Editing a minibinder against a bacterial nucleotidyltransferase domain protein

The target is a bacterial polymerase beta nucleotidyltransferase domain-containing protein.

Target sequence: MISVSEGQLKIILDIIREFVPHCEVRAFGSRYKWTAKVYSDLDLSIEGEDKLDWTLMENIQEAFQESDLPFRVDILDWNAISPEFKKVIEQGYEVIYTA

Starting binder sequence: SIAYQNARRGSEVLIRIAESLRDKFKPRQKKILDEKVAKLKNALKNFESEAIILALLHKLYSHLSIHIGYALMRSLRNIKDPEDKKIMRRYFDF

This is the structural model for those sequences.
């Protein structure tokens, strides 16, 4: 269970539904209990069928930056990260959205 | 380990590219870039784990605009050192 409020989760899921409704989104890193503090970044991995284009990623990042969330959200494209980093994420994550 | 040394060397290459591209970032993005570079530099200095270094490496260049993405791809293609280029191809498709 990721370390965000119900209201924060609604903001996160609303952005995901708007931009990547057909992807699986996993939360990992400090808010999945690696280490979490009130202002720790939220790390999201987005998995579509293929690599996501850069404009879509830019629009998602901008939507999070313009939101009322009190922390930064870093997004990564599952299909664009290295196999080594995939193994790191696989050690601990929570699926927060699936199509 | 070799995987660890590749992650460190790749991070050093990526930092140099990020610093060379700083003028292409908007002010808010530039502030975020500087924070991420500092975190990665500190992780390298402190010999943090491979997992931490890989996370910071992959988060450093989060695409904030298509123009920055094209500039990054051009910088990667223009790497002169063949070993640096080989290492960067582990982490980026270019």
């Amino acid at each position: 269970m990721i370390s965000v409020s119900e209201g924060q989760l609604k903001i996160i899921l609303d952005i995901i539904r708007e931009f990547v409704p057909h992807c699986e989104v996993r939360a990992f890193g400090s808010r999945y209990k690696w280490t979490a503090k009130v202002y720790s970044d939220l790390d999201l991995s987005i998995e579509g069928e293929d690599k996501l284009d850069w404009t879509l990623m830019e629009n998602i990042q901008e939507a999070f930056q313009e939101s009322d969330l009190p922390f930064r959200v870093d997004i990564l494209d599952w299909n664009a990260i290295s196999p080594e980093f995939k193994k790191v994420i696989e050690q601990g994550y929570e699926v927060i959205y699936t199509a | 380990s070799i995987a660890y040394q590749n992650a460190r060397r790749g991070s050093e290459v990526l930092i140099r590219i990020a610093e060379s591209l700083r003028d292409k970032f908007k002010p808010r993005q530039k502030k975020i870039l500087d924070e991420k570079v500092a975190k990665l530099k500190n992780a390298l200095k402190n010999f943090e784990s491979e997992a931490i270094i890989l996370a910071l490496l992959h988060k450093l260049y989060s695409h904030l605009s298509i123009h920055i993405g094209y500039a990054l791809m051009r910088s990667l293609r223009n790497i002169k050192d063949p070993e640096d280029k080989k290492i960067m191809r582990r982490y980026f498709d270019f």

All structures and binding outcomes here are computed predictions, and none has been measured.

Q: What happens when the starting binder takes Lys59 to Asn and Leu64 to Lys, both in helix 3?

A: The variant scores far below the starting design, which remains the incumbent. Lys59 forms salt bridges with target Asp43 and Asp74, while Leu64 only grazes target Gln61. The variant cannot be placed reliably. Losing a positive charge beside the aspartates is a plausible cause, but neither edit is isolated.

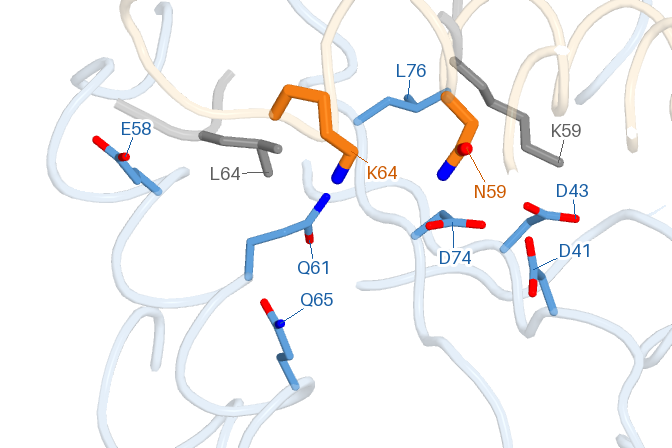
Lys59 to Asn and Leu64 to Lys near target Asp43, Gln61 and Asp74, with old side chains gray, new ones orange and target residues blue. Dashes in these pictures mark polar contacts in a single prediction; the text goes by what most predictions agree on, which may be fewer bonds.

Q: How do Leu54 to Thr, Ala55 to Tyr and Leu64 to Thr fare?

A: They score far below the incumbent. In helix 3, Leu54 and Ala55 both rest against target Phe85. No dependable complex emerges, so it is only an inference that threonine offers too little hydrophobic surface or tyrosine too much bulk.

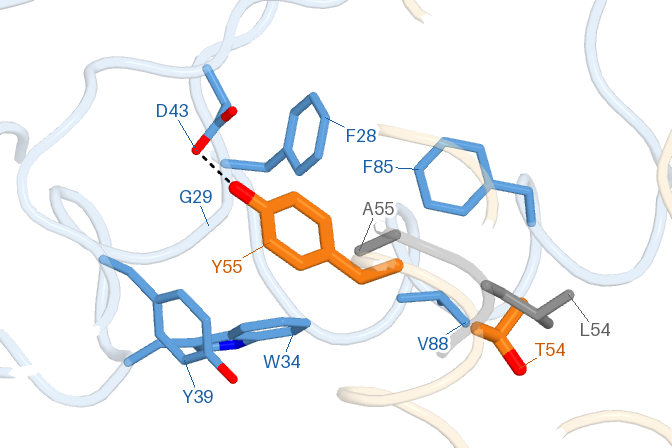
Ala55 to Tyr and Leu54 to Thr near target Phe28, Phe85 and Val88.

Q: What about Leu54 to Tyr, His58 to Tyr and Leu64 to Arg?

A: This trial scores far below the incumbent. Binder His58 nestles among target Leu76, Ile81 and Phe85 and hydrogen-bonds to Ser82. The larger tyrosines may crowd this patch, though the variant's placement is too uncertain to tell.

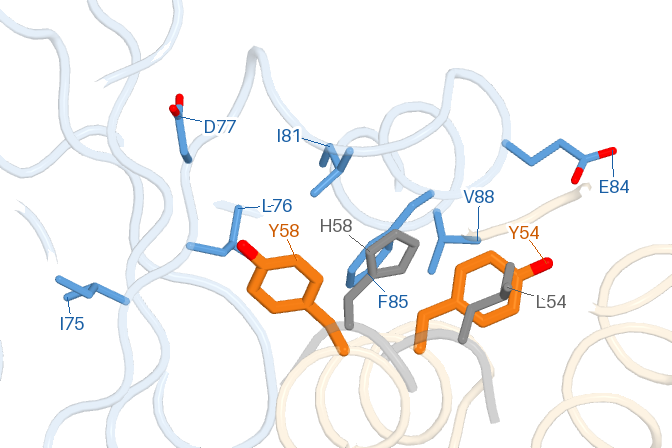
His58 to Tyr and Leu54 to Tyr near target Leu76, Ile81 and Phe85.

Q: What comes of Leu54 to Phe with His63 to Leu?

A: The pair scores about level with the incumbent and is not kept. Phe54 lies against target Glu84 and Phe85 as leucine does, suggesting that another hydrophobic residue can serve here. Leu63 brushes target Gln61, where histidine has no steady partner. The binder shifts, gaining hydrogen bonds but giving up packing elsewhere.

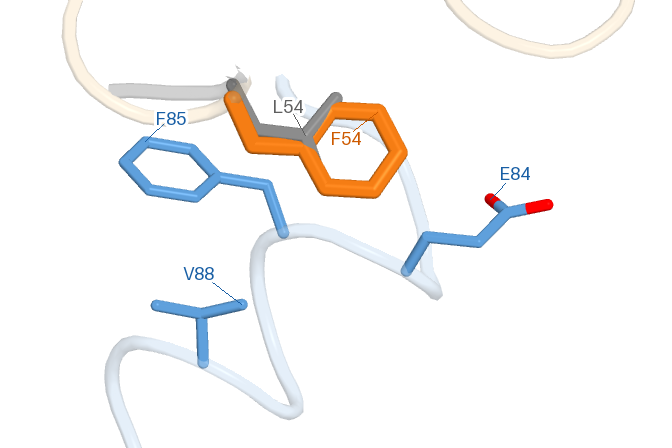
Leu54 to Phe beside target Glu84, Phe85 and Val88.

Q: Where do Ile52 to Glu and Leu64 to Gly leave the design?

A: It scores above the incumbent, and both edits are carried forward. Position 52 in helix 3 has no stable target contact before or after, and Gly64 only skims target Glu58 and Gln61. Binder Arg90 gains packing against target Glu84 while Lys59 and Tyr91 lose some of theirs. The contacts do not clearly explain the gain.

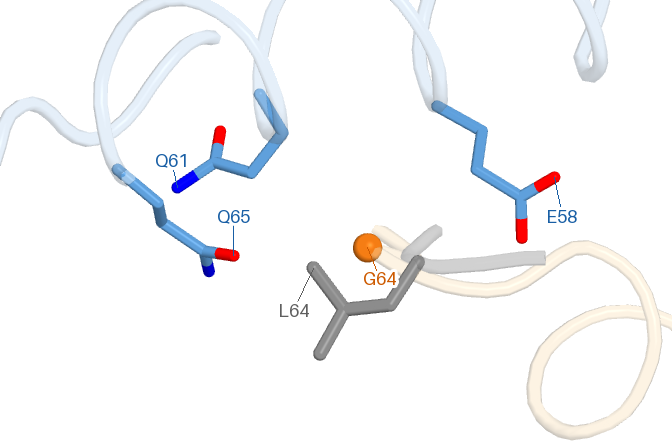
Leu64 to Gly near target Glu58, Gln61 and Gln65.

Q: What follows from Ile66 to Tyr, Tyr91 to Gln and Asp93 to Tyr?

A: The result scores far below the incumbent. Tyr66 still meets target Trp54 and Glu58, but lacks isoleucine's contact with Thr55 and backbone hydrogen bond to Glu58. Loop residue 93 loses its salt bridge to target Lys51, while position 91 stays marginal to target Ser82. Either the altered fit or the lost charge could matter.

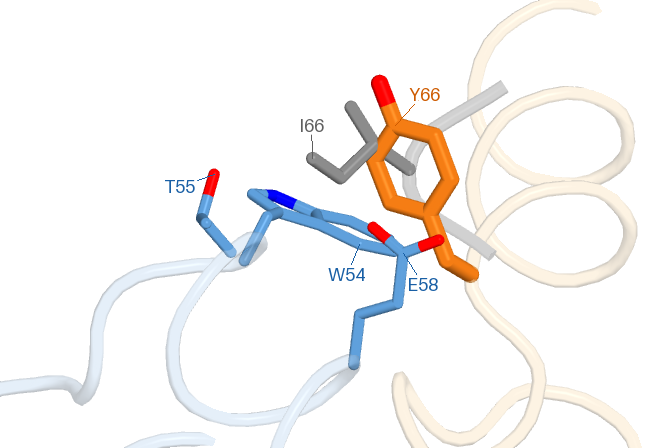
Ile66 to Tyr beside target Trp54, Thr55 and Glu58.

Q: And Arg90 to Ser with Asp93 to Gly?

A: Together they score far below the incumbent. Arg90 in helix 5 pairs with target Glu84, and Asp93 with target Lys51. The small, neutral replacements keep neither salt bridge, suggesting that charge pairing helps hold this end of the binder.

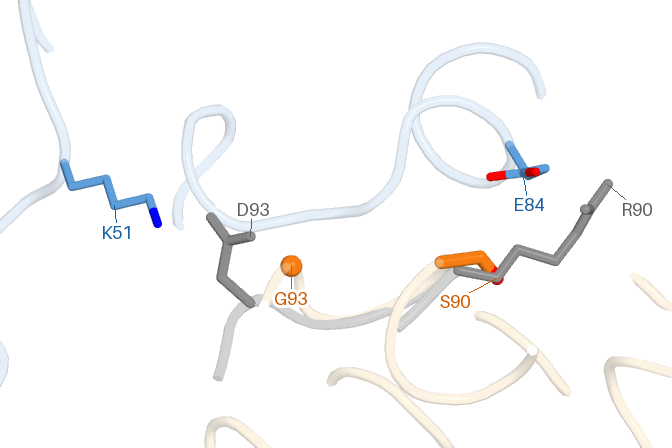
Arg90 to Ser and Asp93 to Gly near target Glu84 and Lys51.

Q: How does the design respond to Glu35 to Arg and Ala51 to Phe?

A: It scores far below the incumbent. Glu35 in helix 2 forms a salt bridge with target Arg72, whereas arginine puts like charges together. Phe51 keeps alanine's contact with target Val88 and also reaches Phe28 and Gly29. Repulsion, crowding or both may be responsible.

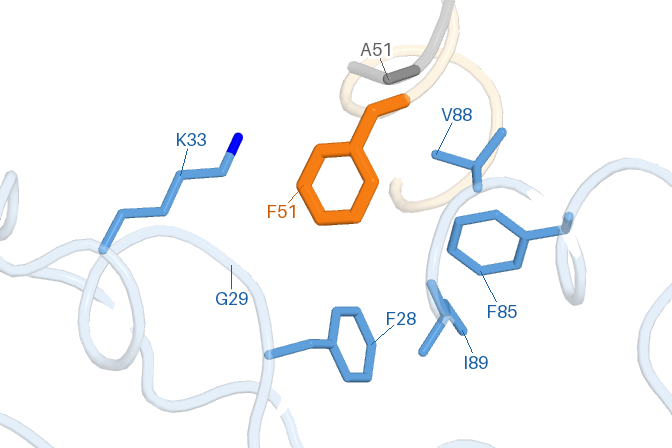
Ala51 to Phe near target Phe28, Gly29 and Val88.

Q: What do His63 to Gln, Tyr70 to Val and Asp93 to Trp do?

A: They score below the incumbent. Position 63 still has no steady partner, and Val70 in helix 4 keeps tyrosine's contact with target Trp54. The clearest loss, and a possible cause, is the salt bridge to target Lys51, which neutral Trp93 cannot make.

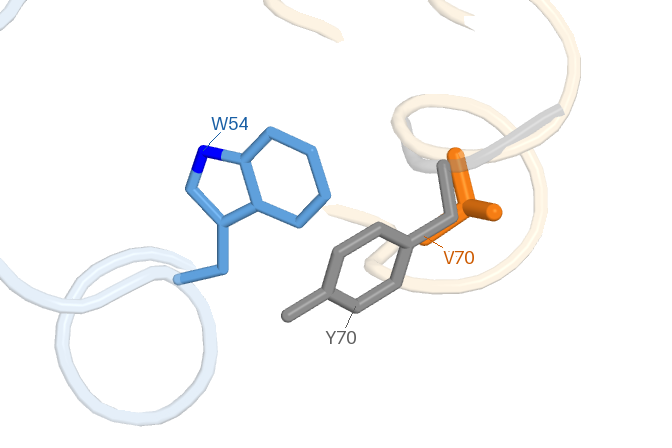
Tyr70 to Val beside target Trp54.

Q: How does Ala55 to Gln with Ile66 to Met compare?

A: This pair scores far below the incumbent. Gln55 adds contact with target Phe28 and a hydrogen bond to Asp43, but binder Leu54 comes off target Phe85. Met66 keeps target Trp54 while losing Thr55 and Glu58. The new contacts apparently fail to repay the disturbed packing.

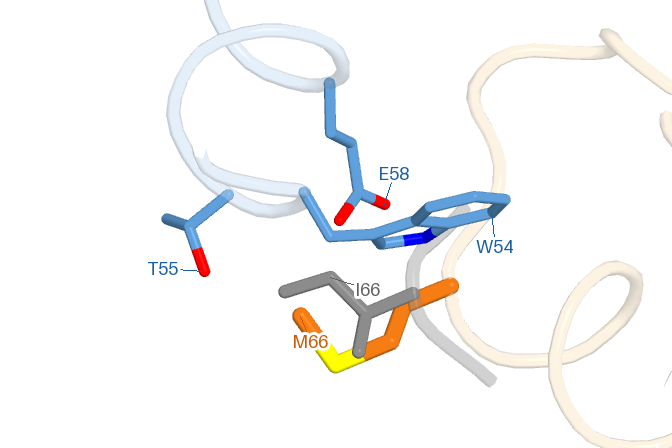
Ile66 to Met near target Trp54, Thr55 and Glu58.

Q: What results from Lys36 to Gly, Gly64 to Arg and Arg90 to His?

A: The variant scores far below the incumbent. Arg64 gains a salt bridge to target Asp74 and a backbone hydrogen bond to Gln61. His90, however, trades the salt bridge with target Glu84 for a hydrogen bond, and Gly36 loses light contact with target Arg72 and Asp74. Glycine may also loosen helix 2, but the effects cannot be separated.

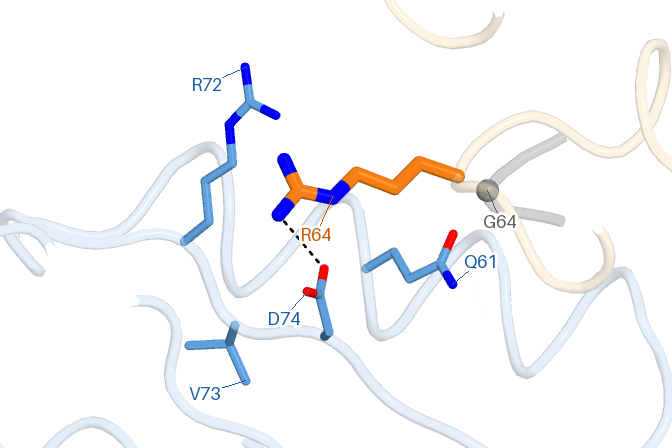
Gly64 to Arg near target Gln61, Arg72 and Asp74.

Q: What if the edits are Leu54 to Glu, Ala55 to Glu and Ser62 to Glu?

A: The design scores far below the incumbent. The old residues cover target Phe85 and, through Ser62, hydrogen-bond to the backbone of target Ile75. No reliable arrangement is predicted for the variant, perhaps because burying carboxylates against a largely hydrophobic surface is costly.

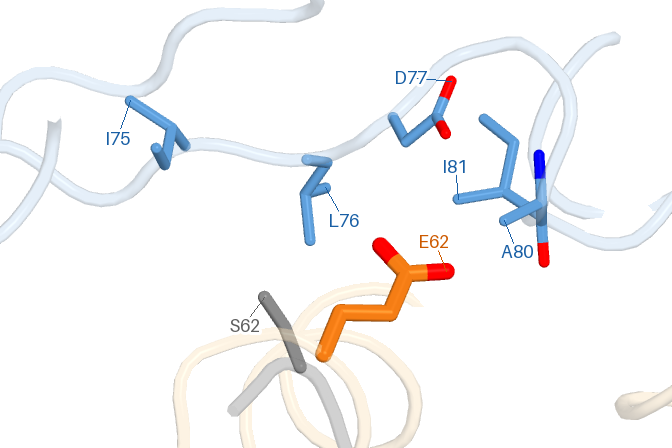
Ser62 to Glu, overlaid on the incumbent's pose, near target Ile75, Leu76 and Asp77.

Q: How about Leu54 to Asp with Ser62 to Phe?

A: These score far below the incumbent. The variant's position on the target is uncertain. Aspartate would bring negative charge toward target Glu84 and Phe85, and phenylalanine lacks the hydroxyl that serine can offer the backbone of target Ile75.

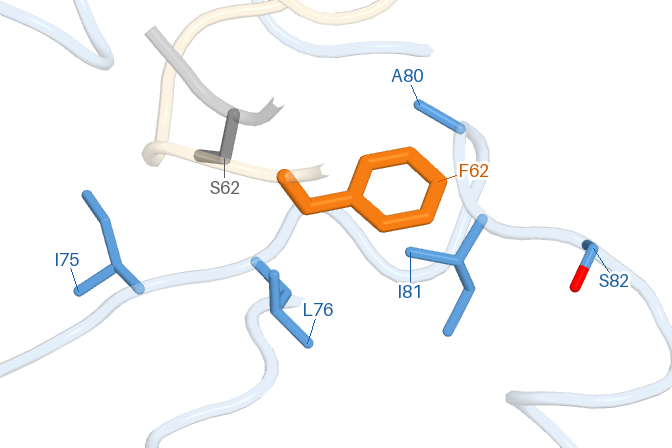
Ser62 to Phe near target Ile75, Leu76 and Ile81.

Q: What is the effect of Glu35 to Asp, His63 to Phe and Ile66 to Lys?

A: The trial scores below the incumbent. Asp35 preserves the salt bridge with target Arg72, and position 63 remains without a steady contact. Lys66 leaves target Trp54, Thr55 and Glu58 for Met57 and Gln61, and binder Tyr70 also loses target Trp54. That rearrangement may explain the drop.

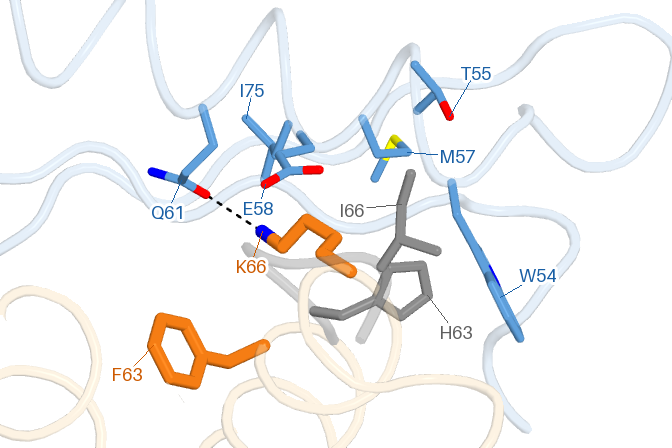
Ile66 to Lys and His63 to Phe near target Trp54, Met57 and Gln61.

Q: Where do Ala55 to Gln, Tyr70 to Ala and Met73 to Gln land?

A: They score below the incumbent. Gln55 again reaches target Phe28 and Asp43, while both helix 4 positions lose their packing against target Trp54. Since Gln55 again arrives with other edits, its own share is unknown.

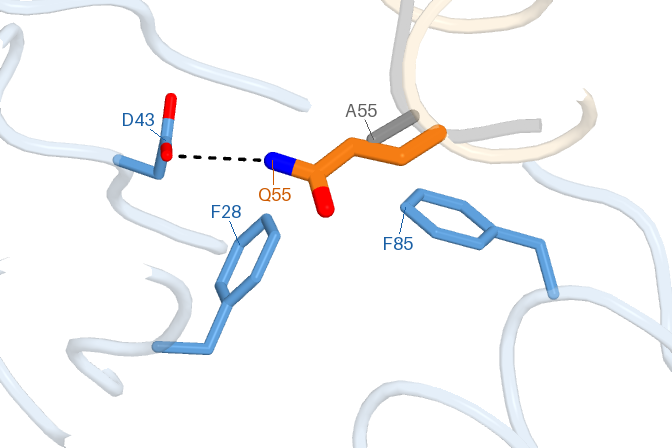
Ala55 to Gln among target Phe28, Asp43 and Phe85.

Q: What happens with Glu12 to Arg, Ile68 to Val and Ile87 to Val?

A: The variant scores above the incumbent and replaces it. These positions, in helix 1, a loop and helix 5, have no lasting target contact before or after. Elsewhere, binder Arg28 gains a salt bridge to target Glu66, and Lys59 loses its bridge to target Asp74. The benefit seems indirect, and the contacts do not settle its source.

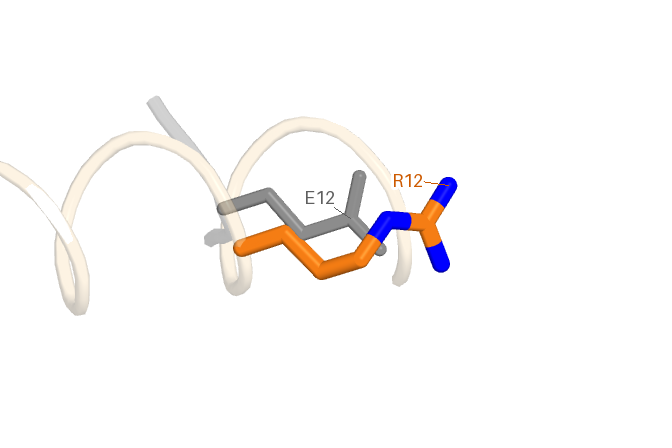
Glu12 to Arg, with no target residue near enough to draw.

Q: How do Gly64 to Leu, Tyr70 to Gly and Tyr91 to Gln perform?

A: They score above the incumbent, and all are kept. Gln91 hydrogen-bonds to target Ser82, which tyrosine only brushes. Leu64 has no steady target contact but may stabilize helix 3. Binder Gln29 and Ser62 gain hydrogen bonds to target Gln65 and the Ile75 backbone, and binder Ile66 exchanges target Thr55 for Met57. Positions 70 and 73 both leave target Trp54, so that packing appears dispensable here. No single edit can take the credit.

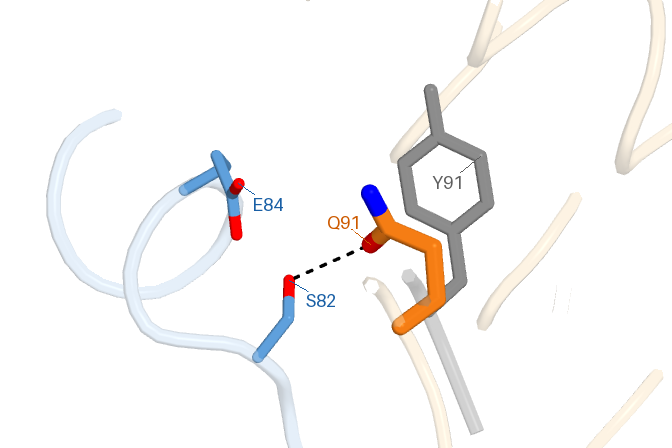
Tyr91 to Gln beside target Ser82 and Glu84.

Q: What comes of Glu52 to Ile, Ala55 to His and Gln91 to Tyr?

A: This combination scores below the incumbent. His55 reaches target Phe28 and hydrogen-bonds to Asp43, while binder Lys59 loses its packing on that aspartate. Tyr91 swaps the hydrogen bond to target Ser82 for packing, and position 52 stays out of contact. Crowding at 55 or the lost bond may contribute.

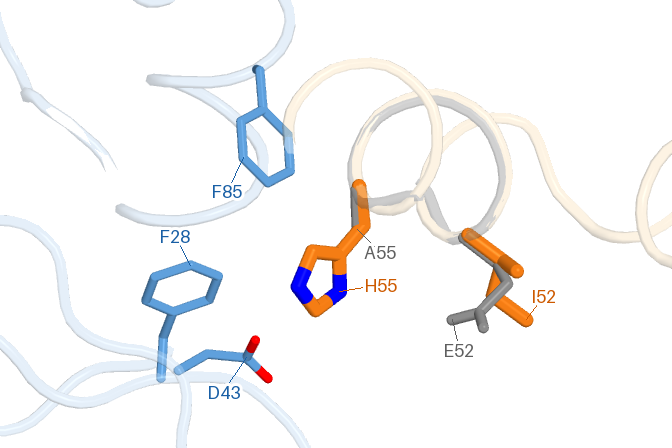
Ala55 to His and Glu52 to Ile, with target Phe28, Asp43 and Phe85.

Q: What about His58 to Phe with Ser65 to Trp?

A: The pair scores below the incumbent. Phe58 keeps histidine's packing and adds target Leu76, but its ring cannot hydrogen-bond to target Ser82. Trp65 leans on target Trp54, which serine scarcely reaches. The polar bond may be worth more than the added hydrophobic contact.

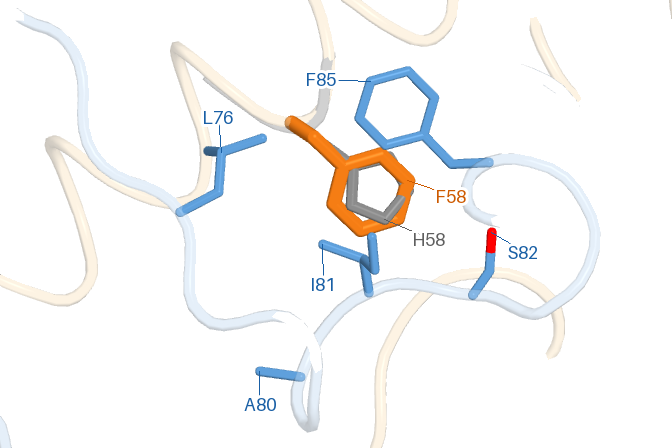
His58 to Phe among target Leu76, Ile81, Ser82 and Phe85.

The best design overall carries Glu12 to Arg, Ile52 to Glu, Ile68 to Val, Tyr70 to Gly, Ile87 to Val and Tyr91 to Gln, with Leu64 restored. It scores far above the start, and its interface is predicted with confidence.

Final binder sequence: SIAYQNARRGSRVLIRIAESLRDKFKPRQKKILDEKVAKLKNALKNFESEAEILALLHKLYSHLSIHVGGALMRSLRNIKDPEDKKVMRRQFDF

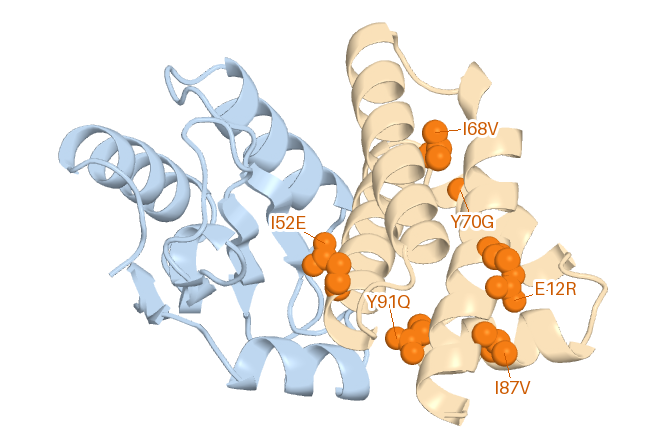
The final complex, with the target pale blue, the binder pale orange and side chains that differ from the start as orange spheres.

The predictions favor a binder whose helix 3 fits closely over target Ile81, Phe85 and Val88. That means small residues at binder positions 51 and 55, leucine or phenylalanine at 54, and a histidine at 58 that both packs and hydrogen-bonds to target Ser82. Serine at 62 suits the backbone of target Ile75, isoleucine at 66 suits target Met57 and Glu58, and glutamine at 91 offers another bond to target Ser82.

Around this core they favor complementary charges: binder Lys59 with target Asp43, Lys36 with target Asp74, Lys39 with target Asp41, Arg28 with target Glu66, Glu35 with target Arg72 and Asp93 with target Lys51. They disfavor removing or reversing the charges at 35, 59 and 93, putting acids at 54, 55 or 62, enlarging 51, 55 or 62, and replacing His58 or Ile66. Because the edits come in groups, each of these preferences remains an inference.